Designing a nanobody against a HicB family antitoxin

The target is a type II toxin-antitoxin system HicB family antitoxin from an unclassified Limosilactobacillus, or possibly one domain of it.

Target sequence: MTKVKYAALLEHKDGEYQLTFPDVLDASARGETKDDALENAKLALAITLNDMITHYESLPQARSLADLQRRYGGKEIINVEVDLDAY

Starting nanobody: QVQLQESGGGLVQAGGSLRVSCAASGRTRRIFATAWFRQAPGKEREFLAAMTVIGKTEYGDSVRGRFTISRDYAKNSVDLQLDGLRPEDTAVYYCAAATFFGLRFSESNFDYWGQGTQVTVSS

The structures and all effects on binding are presumably sensible estimates from a structure prediction model, and none has been measured. Residues are numbered sequentially along each chain, not by an antibody scheme.

The starting design uses all three binding loops. In CDR1, Arg27, Arg29 and Arg30 gather around target Asp26, with Arg27 forming a salt bridge to it. Binder Arg29 also lies along target Thr48 and Met52 and pairs with Asp51 and Glu57, while binder Phe32 rests on target Ala27, Ala44 and Ile47. In CDR2, Val53 touches target Ile47 and Ile54 touches target Leu43.

CDR3 follows a target strand. Binder Phe100 covers its Ser28, Ala29 and Arg30, and binder Phe101 makes backbone hydrogen bonds to that strand while its ring meets Asn40 and Leu43 on a target helix. Binder Leu103 contacts target Glu16, Arg30 and Gly31. Each new design is made from the best one so far, called the working design.

Design 1. Isoleucine in place of Phe32 ranks far worse than the starting design. The phenyl ring covers a nonpolar patch formed by target Ala27, Ala44 and Ile47, and with isoleucine the binder cannot be placed reliably. Hydrophobicity alone seems insufficient, perhaps because a shorter, branched side chain cannot span the patch. Phe32 stays.

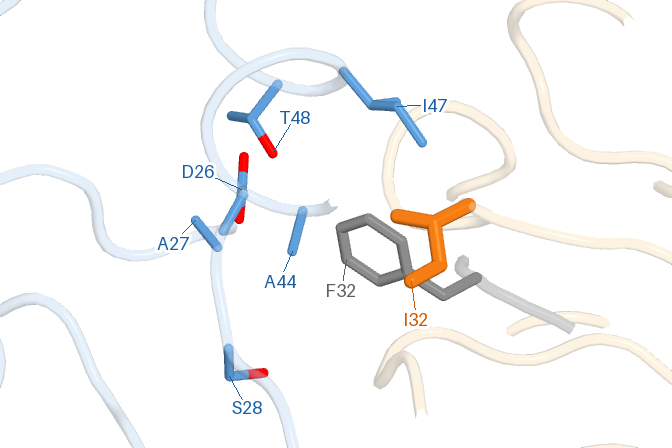
Isoleucine (orange) in place of Phe32 (gray), with target residues in blue, including Ala27, Ala44 and Ile47. Each close-up shows one of several predicted models, with close polar atoms joined by dashes; the text counts only contacts that most of the models share.

Design 2. With lysine in place of Arg104 and histidine in place of Asn109, predicted binding is stronger. Binder Arg104 has no lasting partner, whereas Lys104 forms a salt bridge with target Glu32. Binder Asn109 only grazes target Arg30, but His109 lies against both Arg30 and Glu16 and hydrogen bonds to the glutamate. Binder Val53 loses touch with target Ile47. This comparison cannot divide the credit, and both edits enter the working design.

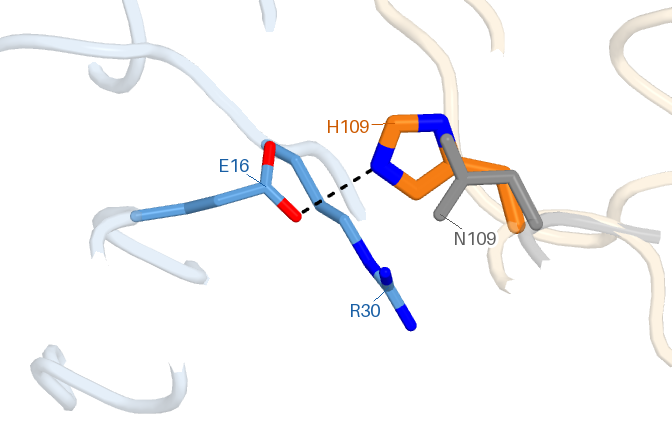
Histidine in place of Asn109, beside target Glu16 and Arg30.

Design 3. Lysine in place of binder Arg30, together with leucine in place of Phe101, ranks about the same. Lysine keeps the positive charge and the contact with target Asp26. Leucine preserves the backbone bonds to target Ser28 and Arg30 and the packing against Asn40 and Leu43, and also reaches Ala44. Both look like adequate substitutes, but neither is carried forward.

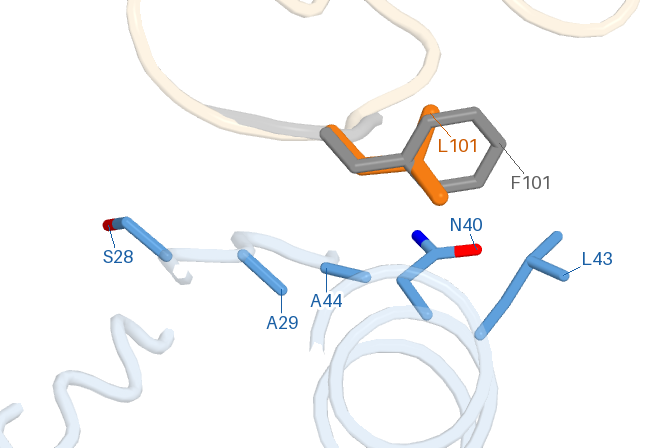
Leucine in place of Phe101, near target Ser28, Asn40, Leu43 and Ala44.

Design 4. Serine in place of binder Arg30 underperforms in silico. Serine still touches target Asp26, and binder Arg27 gains a hydrogen bond to the backbone of target Leu25, so the contacts do not explain the decline. Removing a positive charge near an aspartate may cost something in this setting. The arginine is kept.

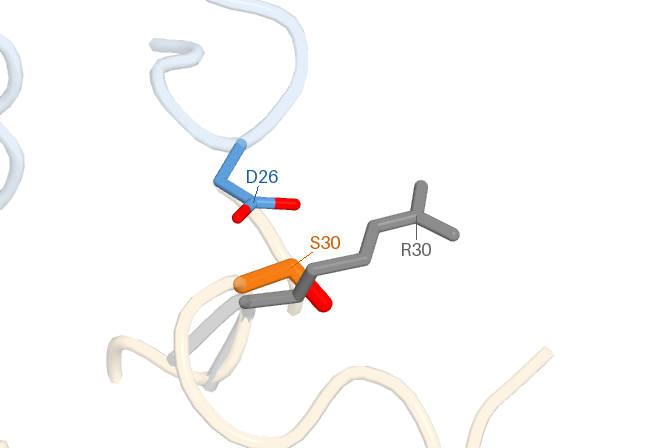
Serine in place of binder Arg30, beside target Asp26.

Design 5. Arginine in place of Phe32 is predicted to destabilize the complex greatly. It hydrogen bonds to target Thr48 and the Asp26 backbone, but of the ring's nonpolar partners it retains only Ala44. Among other shifts, binder Phe101 gains helix contacts and loses its backbone bond to target Ser28. The new polar bonds apparently cannot pay for putting a charge on this patch, and the edit is dropped.

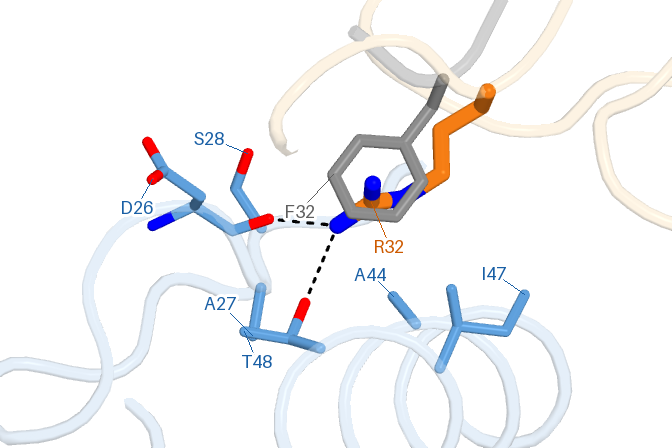
Arginine in place of Phe32, near target Asp26, Ala27, Ala44, Ile47 and Thr48.

Design 6. Glycine in place of Lys104 leaves predicted binding essentially unchanged. The salt bridge to target Glu32 disappears, while binder Val53 picks up target Ile47 and binder Leu103 picks up target Glu16 and Arg30. Either the bridge is worth little or this packing offsets it, which hints that His109 matters more in design 2. The working design keeps Lys104.

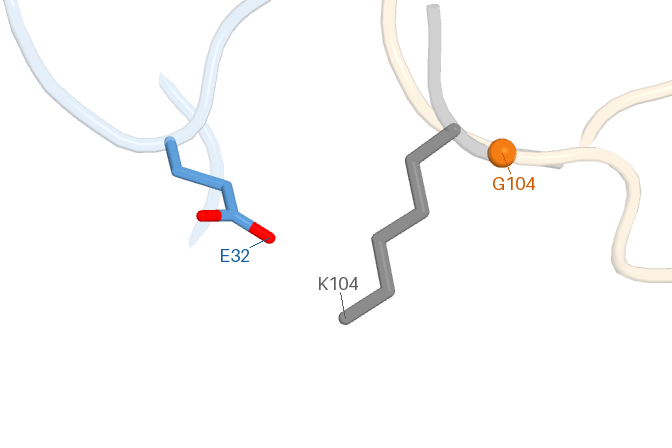
Glycine in place of Lys104, with target Glu32.

Design 7. Asparagine in place of binder Arg30 and arginine in place of His109 are together expected to reduce affinity. Asparagine still meets target Asp26, though without a charge. Arg109 makes a salt bridge with target Glu16, but brings its positive charge close to target Arg30, where histidine simply packs. Either edit could be responsible, and neither is kept.

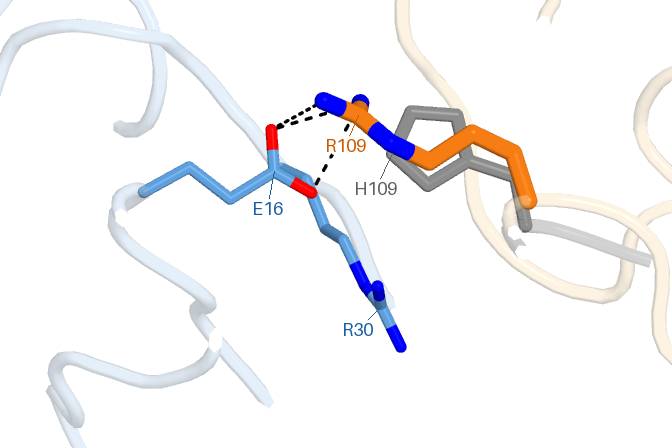
Arginine in place of His109, beside target Glu16 and Arg30.

Design 8. Tryptophan in place of Phe101 ranks worse. The backbone bonds to the target strand survive, and the larger ring adds target Ile47 to Asn40 and Leu43. Nearby, binder Val53 gains target Ile47 while binder Ile54 loses target Leu43. The extra bulk may disturb how CDR2 meets the helix, although the contacts give no clear cause. Phe101 remains.

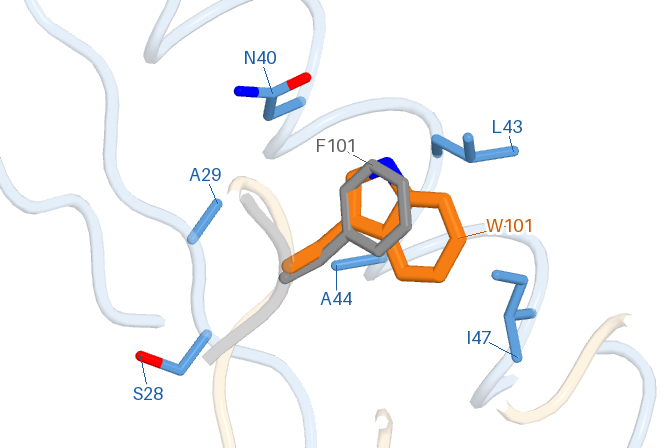
Tryptophan in place of Phe101, near target Ser28, Asn40, Leu43 and Ile47.

Design 9. With lysine in place of Arg29, predicted binding is much weaker. Lysine still touches target Asp26 and pairs with Glu57, but gives up the Asp51 salt bridge and the packing along Thr48 and Met52. Binder His109 also loses its hydrogen bond to target Glu16. Arginine's longer reach and broad guanidinium group probably let it serve both salt bridges at once, and it is retained.

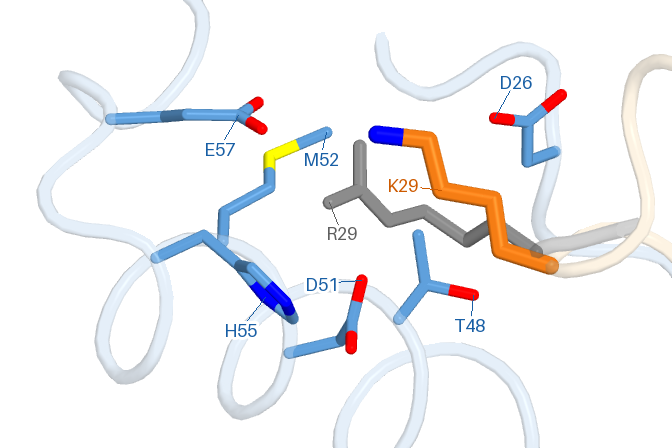
Lysine in place of Arg29, near target Asp26, Thr48, Asp51, Met52 and Glu57.

Design 10. Arginine in place of Phe100 underperforms badly in silico. The ring lies over target Ser28, Ala29 and Arg30, whereas the arginine finds no stable partner, possibly because target Arg30 repels it. Farther away, binder Arg29 loses target Thr48, and binder His109 loses its hydrogen bond to target Glu16. The edit is discarded.

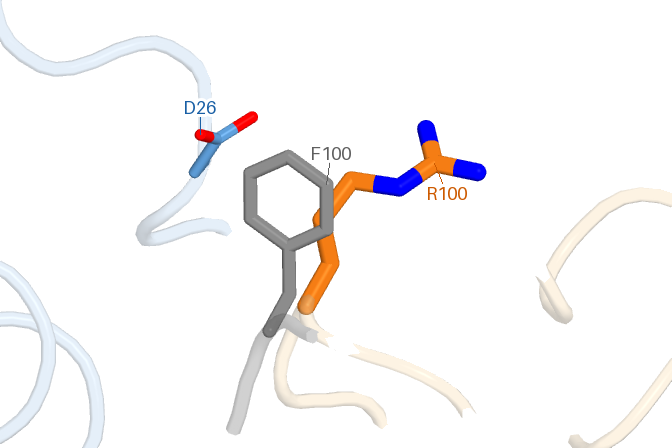
Arginine in place of Phe100, with the previous binder overlaid on the new pose and target Asp26 drawn.

Design 11. Leucine in place of Phe100, combined with aspartate in place of His109, ranks far worse. Leucine keeps the ring's strand contacts and adds target Gln18, and the CDR2 contacts shift from target Leu43 to Ile47. Asp109 loses histidine's hydrogen bond and packing and sets a negative charge beside target Glu16. That repulsion is a plausible cause, but the two edits are not tested separately. Neither is adopted.

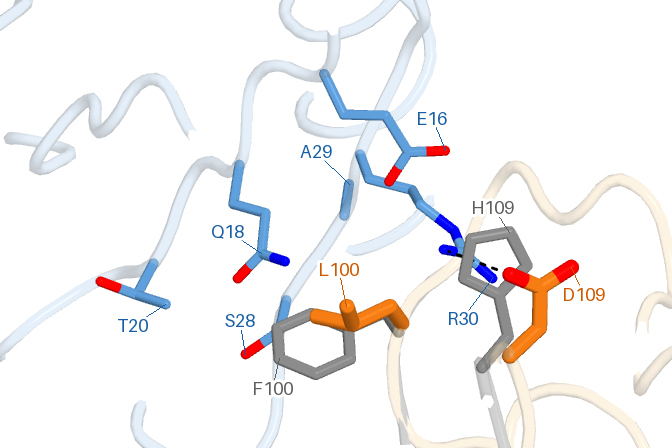
Leucine in place of Phe100 and aspartate in place of His109, near target Glu16, Gln18, Ser28, Ala29 and Arg30.

Design 12. Asparagine in place of Arg29 is expected to reduce affinity sharply. No trustworthy arrangement of the complex emerges, so there are no new contacts to read. A short, neutral amide presumably can neither lie along target Thr48 and Met52 nor replace the salt bridges to Asp51 and Glu57. Arg29 stays.

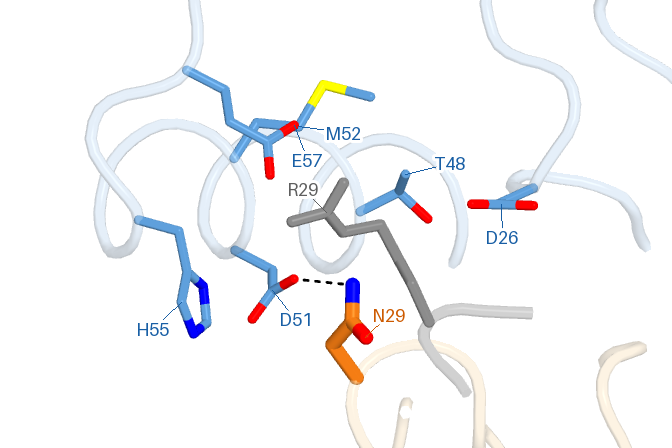
Asparagine in place of Arg29, with target Asp26, Thr48, Asp51, Met52 and Glu57.

Design 13. Proline in place of Phe101 is predicted to destabilize the complex severely, and the binder's placement becomes uncertain. Phenylalanine, leucine and tryptophan at this position all bond through their backbone to target Ser28 and Arg30. Proline has no amide hydrogen to donate and restricts the backbone, so it probably breaks this pairing. It is not carried forward.

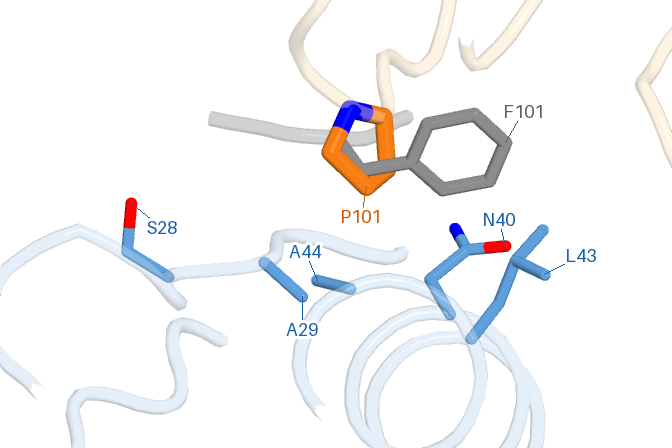
Proline in place of Phe101, with target Ser28, Ala29, Asn40 and Leu43.

Design 14. Alanine in place of Phe100 outperforms the working design in silico. Despite its small size, alanine still touches target Ser28, Ala29 and Arg30. Target Arg30 also gains a backbone hydrogen bond from binder Lys104 and a hydrogen bond with binder His109. The ring appears dispensable, and removing it may let CDR3 settle more comfortably against the strand. Ala100 joins the working design.

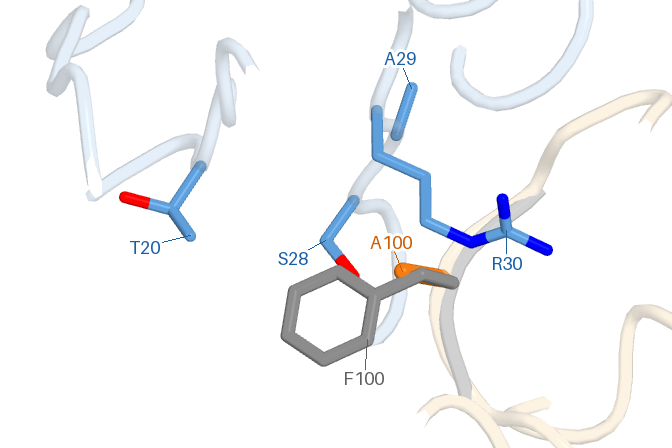
Alanine in place of Phe100, near target Thr20, Ser28, Ala29 and Arg30.

Design 15. Serine in place of binder Arg30 and serine in place of Ala33 make no real difference to the ranking. Position 33 has no persistent target contact with either side chain. As in design 4, Ser30 touches target Asp26 and binder Arg27 bonds to the backbone of target Leu25, yet here there is no clear penalty. The second edit or the presence of Ala100 might account for that. Neither serine is kept.

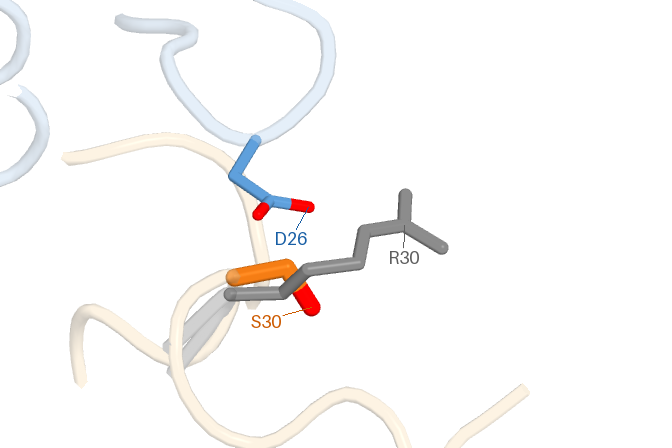
Serine in place of binder Arg30, next to target Asp26.

Design 16. With aspartate in place of Glu58, predicted binding is about the same. Neither side chain engages the target steadily from this CDR2 position, so shortening it while keeping its charge would be expected to matter little. The working design is unchanged.

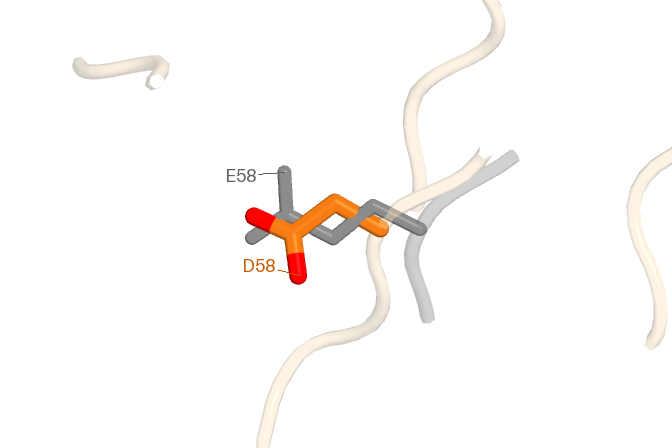
Aspartate in place of Glu58, with no target residue near enough to be drawn.

Design 17. Tyrosine in place of Arg29 ranks far worse. Tyrosine holds none of arginine's contacts, including the salt bridges to target Asp51 and Glu57. Binder Arg30 gains a salt bridge to target Asp26, but binder Phe32 loses target Ala27 and binder Ala100 loses target Arg30. A large neutral ring seems a poor match for this acidic site, and the edit is dropped.

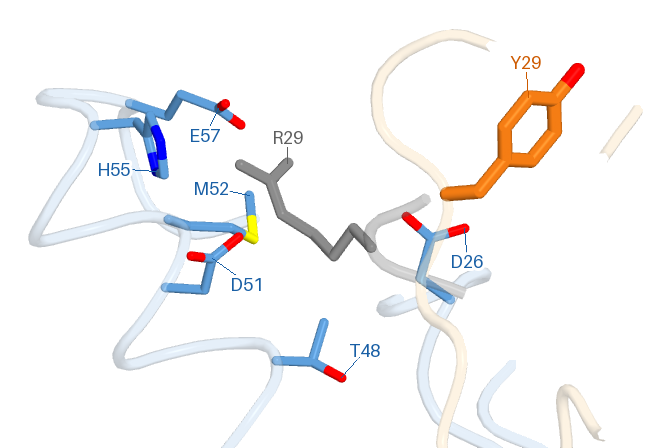
Tyrosine in place of Arg29, with target Asp26, Thr48, Asp51, Met52 and Glu57.

Design 18. Serine in place of binder Arg30, paired with lysine in place of Ser108, performs on a par with the working design in silico. Ser30 keeps the contact with target Asp26, and binder Arg27 again bonds to target Leu25. Unlike Ser108, which has no regular partner, Lys108 hydrogen bonds to the backbone of target Asp14, while binder Thr99 loses its backbone hydrogen bond to target Ser28. The gains and losses may cancel, and neither edit is retained.

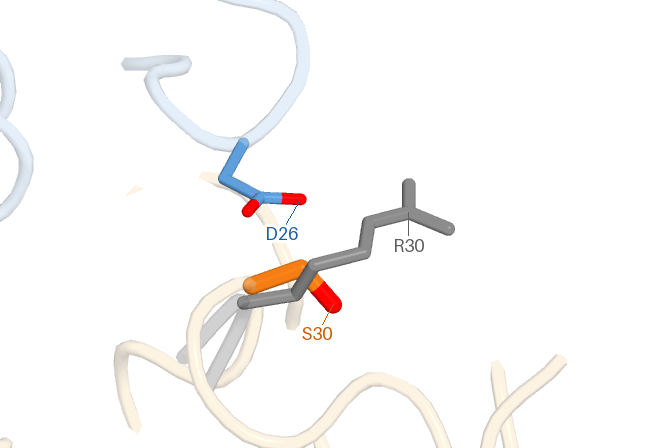
Serine in place of binder Arg30, shown with target Asp26.

The best design overall is design 14, which carries alanine in place of Phe100, lysine in place of Arg104 and histidine in place of Asn109. It ranks better than the starting design, and its interface is predicted with confidence.

Final nanobody: QVQLQESGGGLVQAGGSLRVSCAASGRTRRIFATAWFRQAPGKEREFLAAMTVIGKTEYGDSVRGRFTISRDYAKNSVDLQLDGLRPEDTAVYYCAAATAFGLKFSESHFDYWGQGTQVTVSS

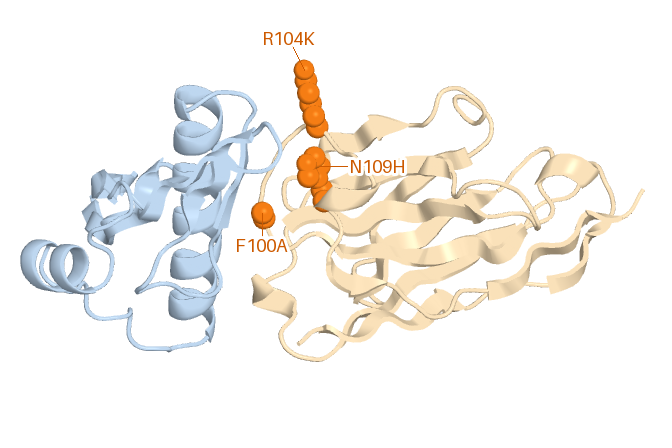
The whole final complex, with the target in pale blue, the binder in pale orange and the side chains that differ from the start as orange spheres.

Against this target, the predictions favor a binder anchored by two CDR1 side chains. Position 29 calls for arginine, which bridges target Asp51 and Glu57 while lying along Thr48 and Met52; lysine, asparagine and tyrosine all fall far short. Position 32 favors phenylalanine over isoleucine or arginine on the nonpolar patch of target Ala27, Ala44 and Ile47. Binder position 30 is more forgiving, although arginine is the safer choice beside target Asp26.

In CDR3, the predictions favor a loop that hydrogen bonds along the target strand from Ser28 to Arg30. Position 100 does best with a small alanine and poorly with arginine. Position 101 wants an available backbone amide and a moderately sized hydrophobic side chain, meaning phenylalanine or probably leucine, with tryptophan and especially proline to be avoided. At position 109, histidine can bond to both target Glu16 and Arg30, whereas a fully charged residue faces a like charge whichever its sign, though the evidence here comes from paired edits. Positions 58 and 104 appear to leave some freedom, and an added salt bridge or hydrogen bond does not by itself ensure stronger predicted binding.